# Design review: an antibody Fv against CutA

The surface that the binder covered on CutA, a divalent-cation tolerance protein from the Terrabacteria group, combined strands bearing aromatic side chains, loops carrying charged residues, and a helical edge. All structures and binding effects described here were predicted by computation, and none was measured in a laboratory.

Target sequence: MGHLQVIVSIDSREGAERIARALVEARLVACFQVLGPMRSIYRWKGEIEQADEWLCLAKTTTERFDELRERLVVLHPYDNPEIIATPIVAGHADYLQWITTETAPTVRS

Starting Fv: VH: QVQLVESGGGVVQPGRSLRLSCAASGFVVELQNIHWVRQTPDRGLEWVAIIEAEEGKKFYADSVKGRFTISRDNYKNTLYLQMNSLRAEDTAVYFCARERRFGPHWTGIAYWGQGTLVTVSS VL: DIQMTQSPSTLSASVGDRVTITCRASQSISNELAWYQQKPGKAPKLLIYKASFLQTGVPSRFSGSGSGTEFTLTISGLQPDDFVTYYCLQDYNLFTFGQGTKVEIK

In silico complex, binder last:
């Protein structure tokens, strides 16, 4: 059972919190942490641009990631959102088990 | 996948009212800038109205201001165009259309429905 | 109120030609102009936004240029599917489409 930290960014705190609630309720993430504001600096069409955004960190499993990503694409206001995952290579065992437990589907069809 | 499906078009007499609907799927309407755009063979494309993301500020073309109202129902994920005091020149195909967001950048009106025909005739 | 004047209204050309369509704004709109393609019976398709940026999935034979009051869409090496209608749209202050340009086969 692999555990993932998923990184998402968005330009609205209210939007980030709406996404967080929906994903936790759907058991696609165990938590969805909203940090910010942050200043994003990036290259866009040959120019250096900036925007204020909120950084979101979610905890989930490799088994849930594809469904999480599909749901995020619907919920996220960007047409090309940052949705990237990094493996959690080690952690406190009870915390890792909690991620697994809270992302287990409760009903399957 | 992003879809917009307009409905509610039809034939009506001048002075009457009609409400168009735009059912959206694949995105949350509250988070997007969404427009009504209409088209006739002789006048081409004409922008009608916008409702902006989040706070939902509304803006209208001068030709419809005071007669048309754009709105949304975030629970049903649907937009509306209430058209009052209809005139013959309002005869057109009405499109619902959504702006694209690439990261924090709005990059133009990129997603369109197939349109619904409104005919205003006596 | 910003008026957009698009020219020509109709353009005759052959497959392989380079053509240019022009839009003029009644006041400066910076780079806030988009170009659309529309095939008969279909919704408009976004080609270019912010005067010069190619929308994802649009062939590189389409290019846009200009700023301020004068803007051009250039199609290099016309293909059979390009003989359709094109519109500009300003989005600097509210939204105004140009009148359209129909590109016809010579």

Binder residues carry H: or L: for the heavy or light chain, and target residues have no prefix. Numbering is sequential along each chain and follows no antibody scheme.

At the start, CDR-H3 reached Y42 and W44 on the strands, along with D11 and the P77 to N80 loop. CDR-H1 met R18, L75 and P77, CDR-H2 met S12, and the light chain lay against W44 and K45. A script chose the mutations and applied each set to the best design so far, called the working design.

## CDR-H3 and the rim of the site

H:G26A/H:R98A/L:L54V was predicted to bind worse than the starting design. H:R98 had formed a salt bridge with D79, whereas H:G26 had only grazed V73 and V74, and L:L54 had grazed K45. The mutant could not be placed reliably on the target. Losing the charge pair was the likeliest cause, although the mutations were not separated.

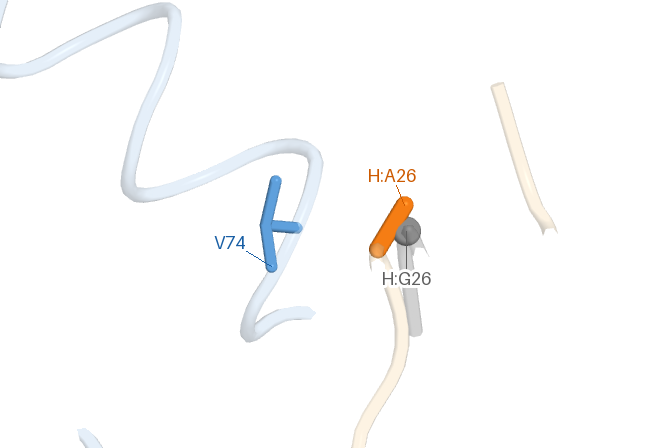
H:G26A beside V74, with the old side chain in gray, the new one in orange and the target in blue. These views use one predicted model apiece and draw its polar contacts as dashes; the discussion ignores those that don't recur across predictions.

The H:F27Q/H:P104Y variant was computed to lose a great deal of affinity. H:P104 had rested against Y42 and A51, while H:F27 had made only glancing contact with V74. No dependable model of the new complex emerged. Tyrosine may have been too bulky for the proline's place, or glutamine may have removed hydrophobic support from CDR-H1.

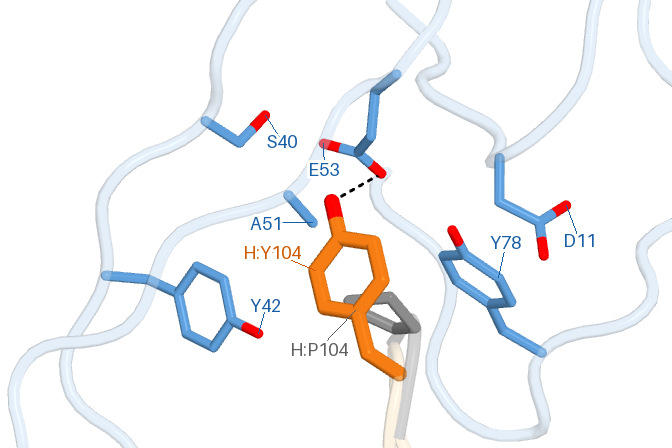
H:P104Y among D11, S40, Y42, A51, E53 and Y78.

H:R101F/L:Y49R/L:F53A was expected to weaken binding severely. H:R101 had paired with D11, lain along P77 and Y78, and hydrogen-bonded to D79 through its backbone. L:Y49 had touched W44 and hydrogen-bonded to K45, which L:F53 also contacted. The new arrangement was uncertain, but phenylalanine could not have kept the salt bridge, and an arginine near K45 risked repulsion.

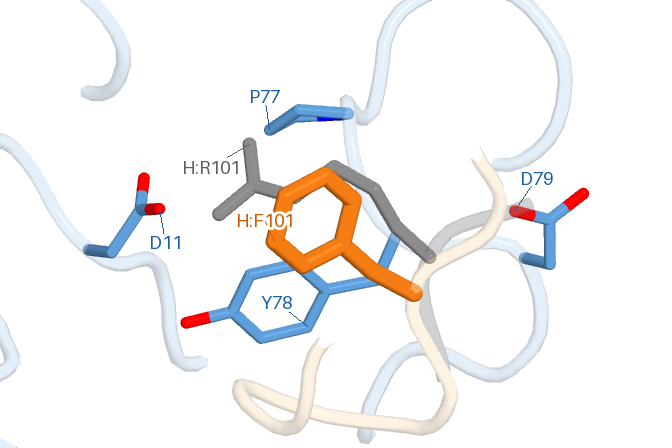
H:R101F with D11, P77, Y78 and D79.

Against the working design, H:L31D/H:H105G/L:F53D came out far worse in prediction. H:L31 had covered P77, L:F53 had leaned on K45, and H:H105 had hydrogen-bonded to Y42 while fitting against Y42, W44 and E49. All three mutations removed ring or nonpolar surface, a plausible cause, though there was no trustworthy structure to check it against.

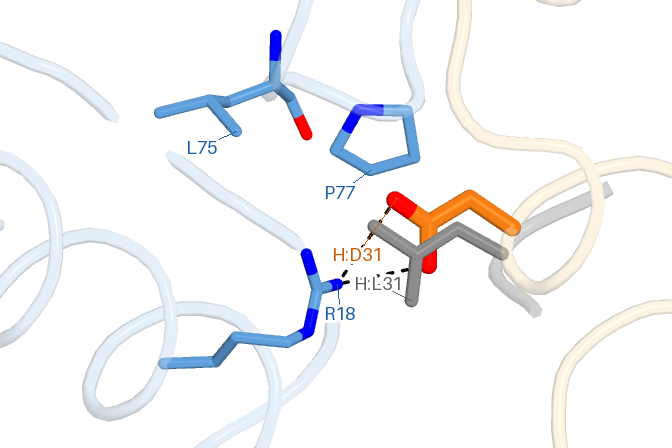
H:L31D near R18, L75 and P77.

The H:R101K variant was predicted to gain affinity, and it became the working design. Lysine kept the D11 salt bridge, the Y78 contact and the backbone-to-backbone hydrogen bond with D79, but gave up P77 and a further bond to D79. Nearby, H:R100 gained a salt bridge with D79 as H:Y111 stopped resting on it, and H:E54 approached the like-charged E14. The smaller cation may have let the loop settle better while still satisfying D11.

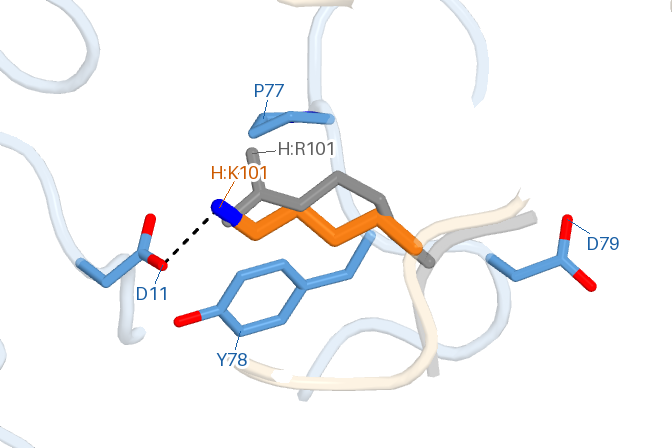
H:R101K with D11, P77, Y78 and D79.

## The helical edge and the aromatic strands

H:F27L/H:V28K/H:L31Q was expected to weaken binding. H:L27 still skimmed V74, and H:Q31 kept P77 while adding a hydrogen bond to the L75 backbone. H:K28 retained L75 but lost the valine's contact with R18. The salt bridge from H:E30 to R18 also disappeared, as did the contact of H:F102 with N80. A lysine so near R18 may have cost more than the new hydrogen bond returned.

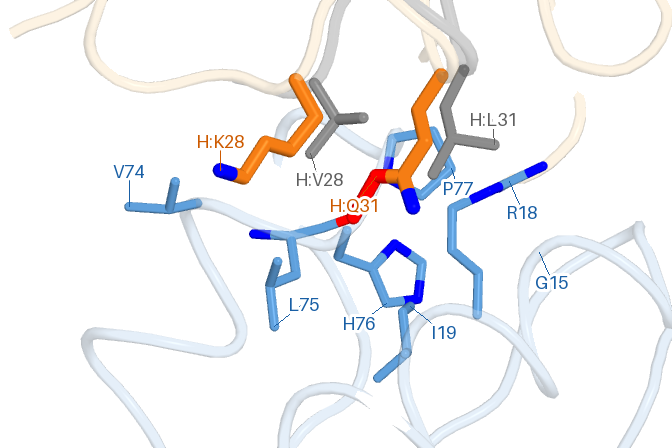
H:L31Q and H:V28K near G15, R18, I19 and the V74 to P77 stretch.

Compared with the working design, H:R100Y/H:G103R/H:T107V was modelled as the better binder and was carried forward. Where glycine had scarcely reached Y78, H:R103 lay against Y42 and Y78 and formed a salt bridge with E53. H:Y100 stayed on D79 without the former charge pair, and H:V107 met W44 as threonine had. H:K101 and H:Y111 recovered their lost contacts with D79, while H:E30 released R18 and H:E54 moved off S12 and E14. Arginine suited an aromatic patch bordered by an acid, but the gain belonged to the set as a whole.

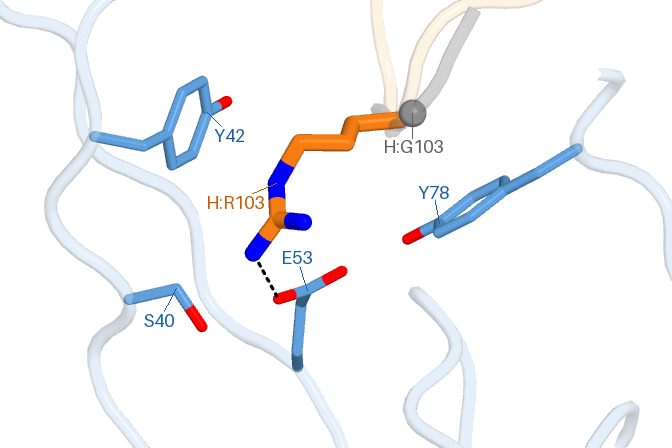
H:G103R with S40, Y42, E53 and Y78.

The H:I34L variant was predicted to keep about the same affinity and was not adopted. Neither side chain made a lasting contact with the target, so this exchange of similar hydrophobic residues probably had little to act on.

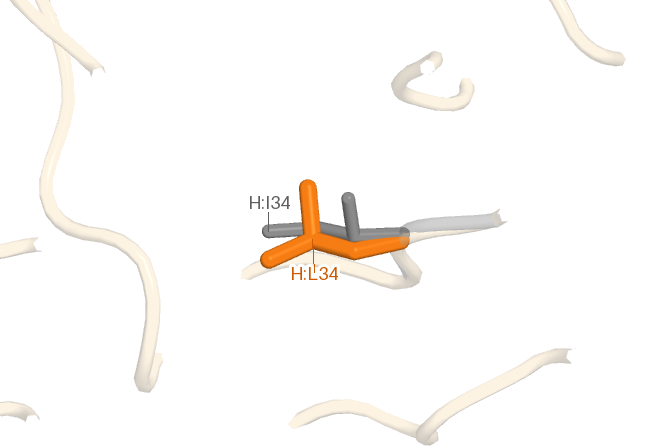
H:I34L, with no target residue close enough to be drawn.

H:Y100F/H:F102S was expected to reduce binding. H:F100 sat on D79 as tyrosine had. H:F102 had spanned Y42 and W44, but serine reached only W44, and H:P104 picked up contact with Y42. Reduced cover of the target's rings was the more apparent explanation, although the missing tyrosine hydroxyl could also have mattered.

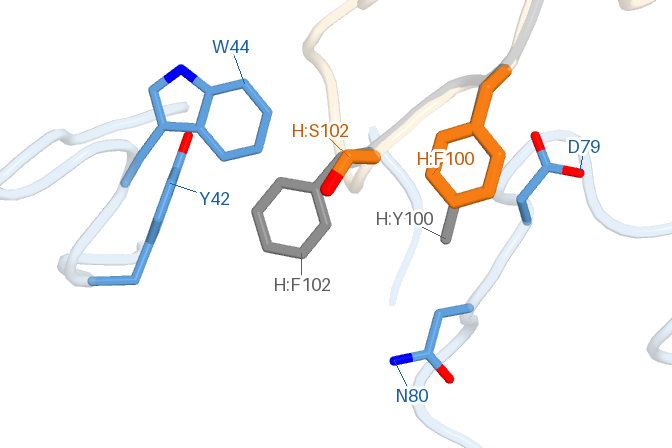
H:F102S and H:Y100F with Y42, W44, D79 and N80.

H:L31M was computed to be roughly equivalent to the working design, which stayed in place. Methionine kept P77 and extended to G15. H:E30 regained its R18 salt bridge, and H:E54 regained its S12 hydrogen bond while again approaching E14. The added contacts brought no clear benefit, perhaps because repulsion or side-chain flexibility offset them.

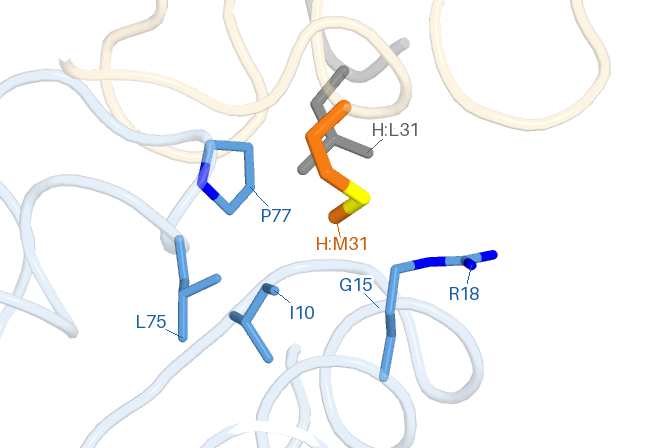
H:L31M among I10, G15, R18, L75 and P77.

The H:A53P/H:E55S/H:R103G variant was predicted to hold its affinity and was not taken forward. H:53 and H:55 had no stable target contact before or after. Returning H:103 to glycine removed the E53 salt bridge and the close fit against Y42 and Y78, while H:F102 gained N80. The contacts did not explain the tie. Either the arginine mattered less than its contacts suggested, or the CDR-H2 mutations compensated.

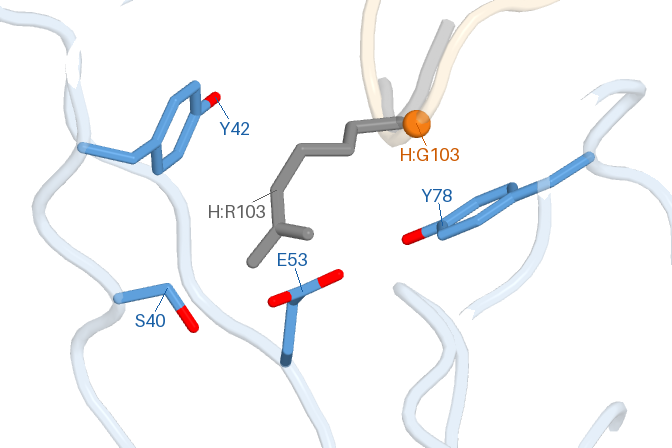
H:R103G with S40, Y42, E53 and Y78.

## The loop contacts at K45, P77 and D79

H:F27L/H:Y111D/L:F53Y was expected to weaken binding sharply. H:L27 still brushed V74, and L:Y53 remained against K45. H:Y111 had both rested on D79 and hydrogen-bonded to it, whereas aspartate made no persistent contact. H:Q32 also lost its hydrogen bond to the P77 backbone. Replacing a partner of D79 with another acid looked the most damaging change.

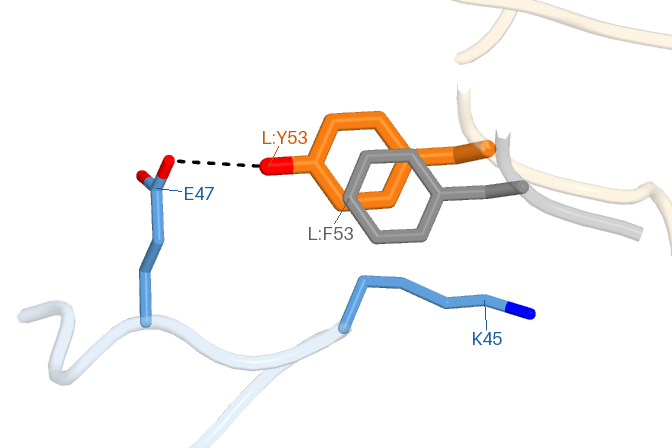
L:F53Y near K45 and E47.

On its own, L:F53Y was predicted to be about equal to the working design and was not kept. Tyrosine preserved the K45 contact and added a hydrogen bond to its backbone, without evident gain. This pointed to the heavy-chain mutations as the source of the preceding loss, though it did not distinguish between them.

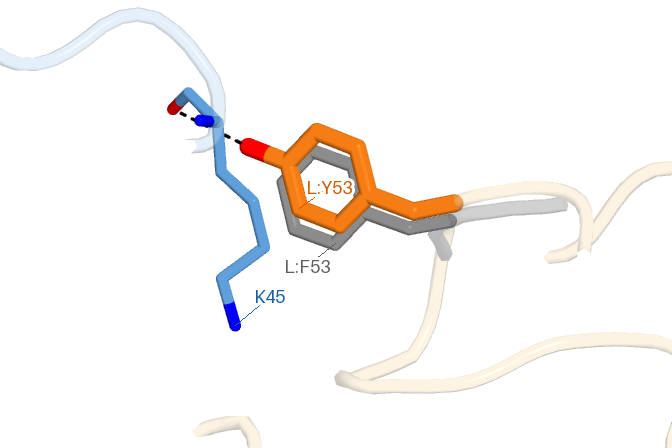
L:F53Y beside K45.

The H:L31V/L:N31S variant was computed to gain affinity and became the working design. Valine covered P77 as leucine had, and L:31 had no consistent target contact in either form. The contacts left the gain unexplained. A shorter, less flexible side chain may have suited P77, but an indirect effect of the light-chain serine could not be excluded.

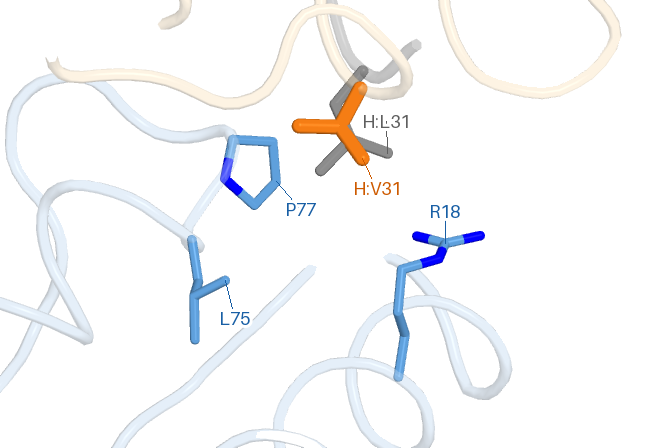
H:L31V near R18, L75 and P77.

## The acidic patch and its surroundings

H:R98K/H:K101D was expected to impair binding greatly. H:R98 had paired with D79, and H:K101 with D11 while also holding the P77 to D79 stretch. The mutant had no reliably modelled binding position. H:98 kept its positive charge, so suspicion fell mainly on the aspartate introduced between two target acids.

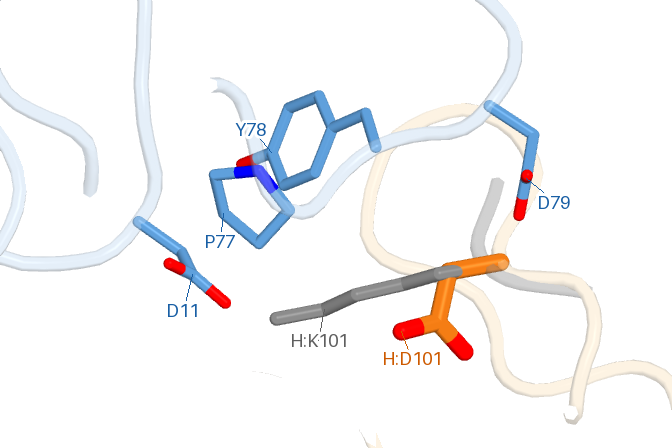
H:K101D with D11, P77, Y78 and D79.

Set against the working design, H:K101Q/H:H105N was predicted to be far worse. Glutamine kept the backbone bonds to D79 and the Y78 contact, but lost P77 and replaced the D11 salt bridge with a hydrogen bond. Asparagine preserved histidine's contacts with Y42 and W44 and added a hydrogen bond to E49. Elsewhere, H:F102 traded Y42 for N80, H:P104 gained Y78, and L:K50 left K45. Neutral hydrogen bonds apparently could not stand in for the lysine's charge, the histidine's ring, or both.

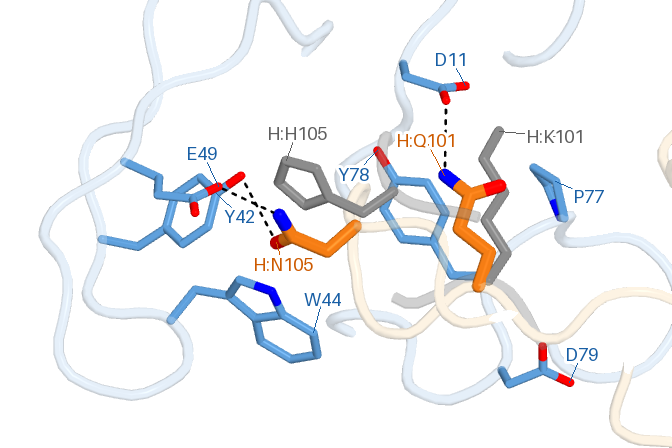
H:K101Q and H:H105N with D11, Y42, W44, E49 and P77 to D79.

The H:I34L variant, made this time in the newer working design, was again predicted to retain about the same affinity and was set aside. As before, neither residue engaged the target steadily.

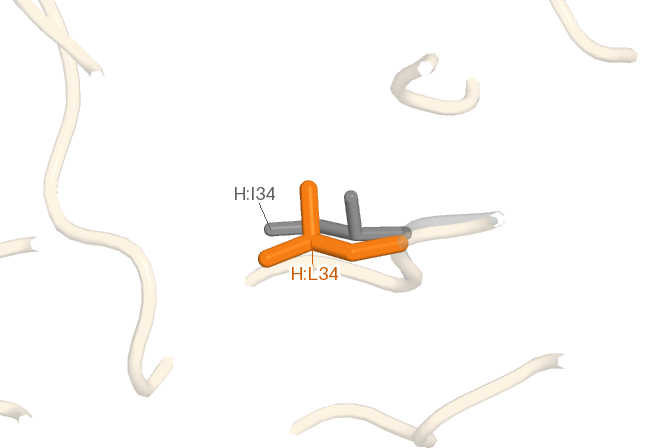
H:I34L, with no target residue near enough to appear.

H:E54Q/L:F53S was expected to leave binding much as it was, and the working design stood. H:E54 had by then formed a salt bridge with R18, whereas glutamine only grazed S12 and R18. L:S53 still contacted K45. Both the charge pair and the phenyl ring therefore seemed dispensable, at least when changed together.

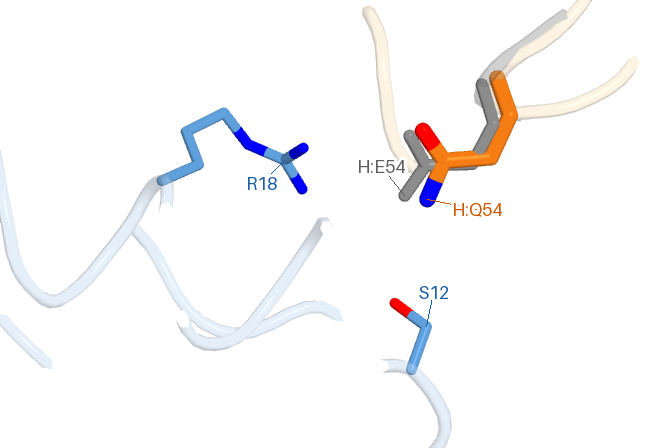
H:E54Q near S12 and R18.

## The whole interface

The best design overall combined H:L31V/H:R100Y/H:R101K/H:G103R/H:T107V with L:N31S. It had a confidently modelled interface and was predicted to bind far better than the start.

Its sequence: VH: QVQLVESGGGVVQPGRSLRLSCAASGFVVEVQNIHWVRQTPDRGLEWVAIIEAEEGKKFYADSVKGRFTISRDNYKNTLYLQMNSLRAEDTAVYFCAREYKFRPHWVGIAYWGQGTLVTVSS VL: DIQMTQSPSTLSASVGDRVTITCRASQSISSELAWYQQKPGKAPKLLIYKASFLQTGVPSRFSGSGSGTEFTLTISGLQPDDFVTYYCLQDYNLFTFGQGTKVEIK

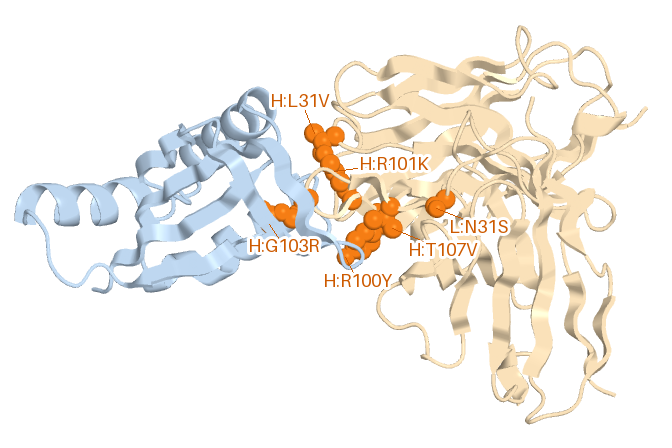
The whole final complex, with the target in pale blue, the binder in pale orange and the side chains that differ from the start as orange spheres.

The predictions favored a CDR-H3 that answered both the acids and the aromatic rings of CutA. At H:101 they favored a cation facing D11, lysine over arginine, with its backbone bonded to D79. Around D79 they favored keeping H:R98 and H:Y111, and over Y42, W44 and A51 the rings of H:F102, H:P104 and H:H105. H:Y100, H:R103 and H:V107 helped as a group, although the arginine was not shown to be essential. At P77, the preferred arrangement was a nonpolar H:31, valine in the best design, beside the hydrogen bond from H:Q32. H:54 and L:53 appeared more permissive.

The predictions argued against neutral or acidic residues at H:101, acids at H:31 or H:111, and replacing H:R98 or the ring residues at H:102, H:104 and H:105. Every design that replaced H:F27 also lost ground, despite its marginal contact. These cautions all came from combined mutations, so the share of each position remained an inference.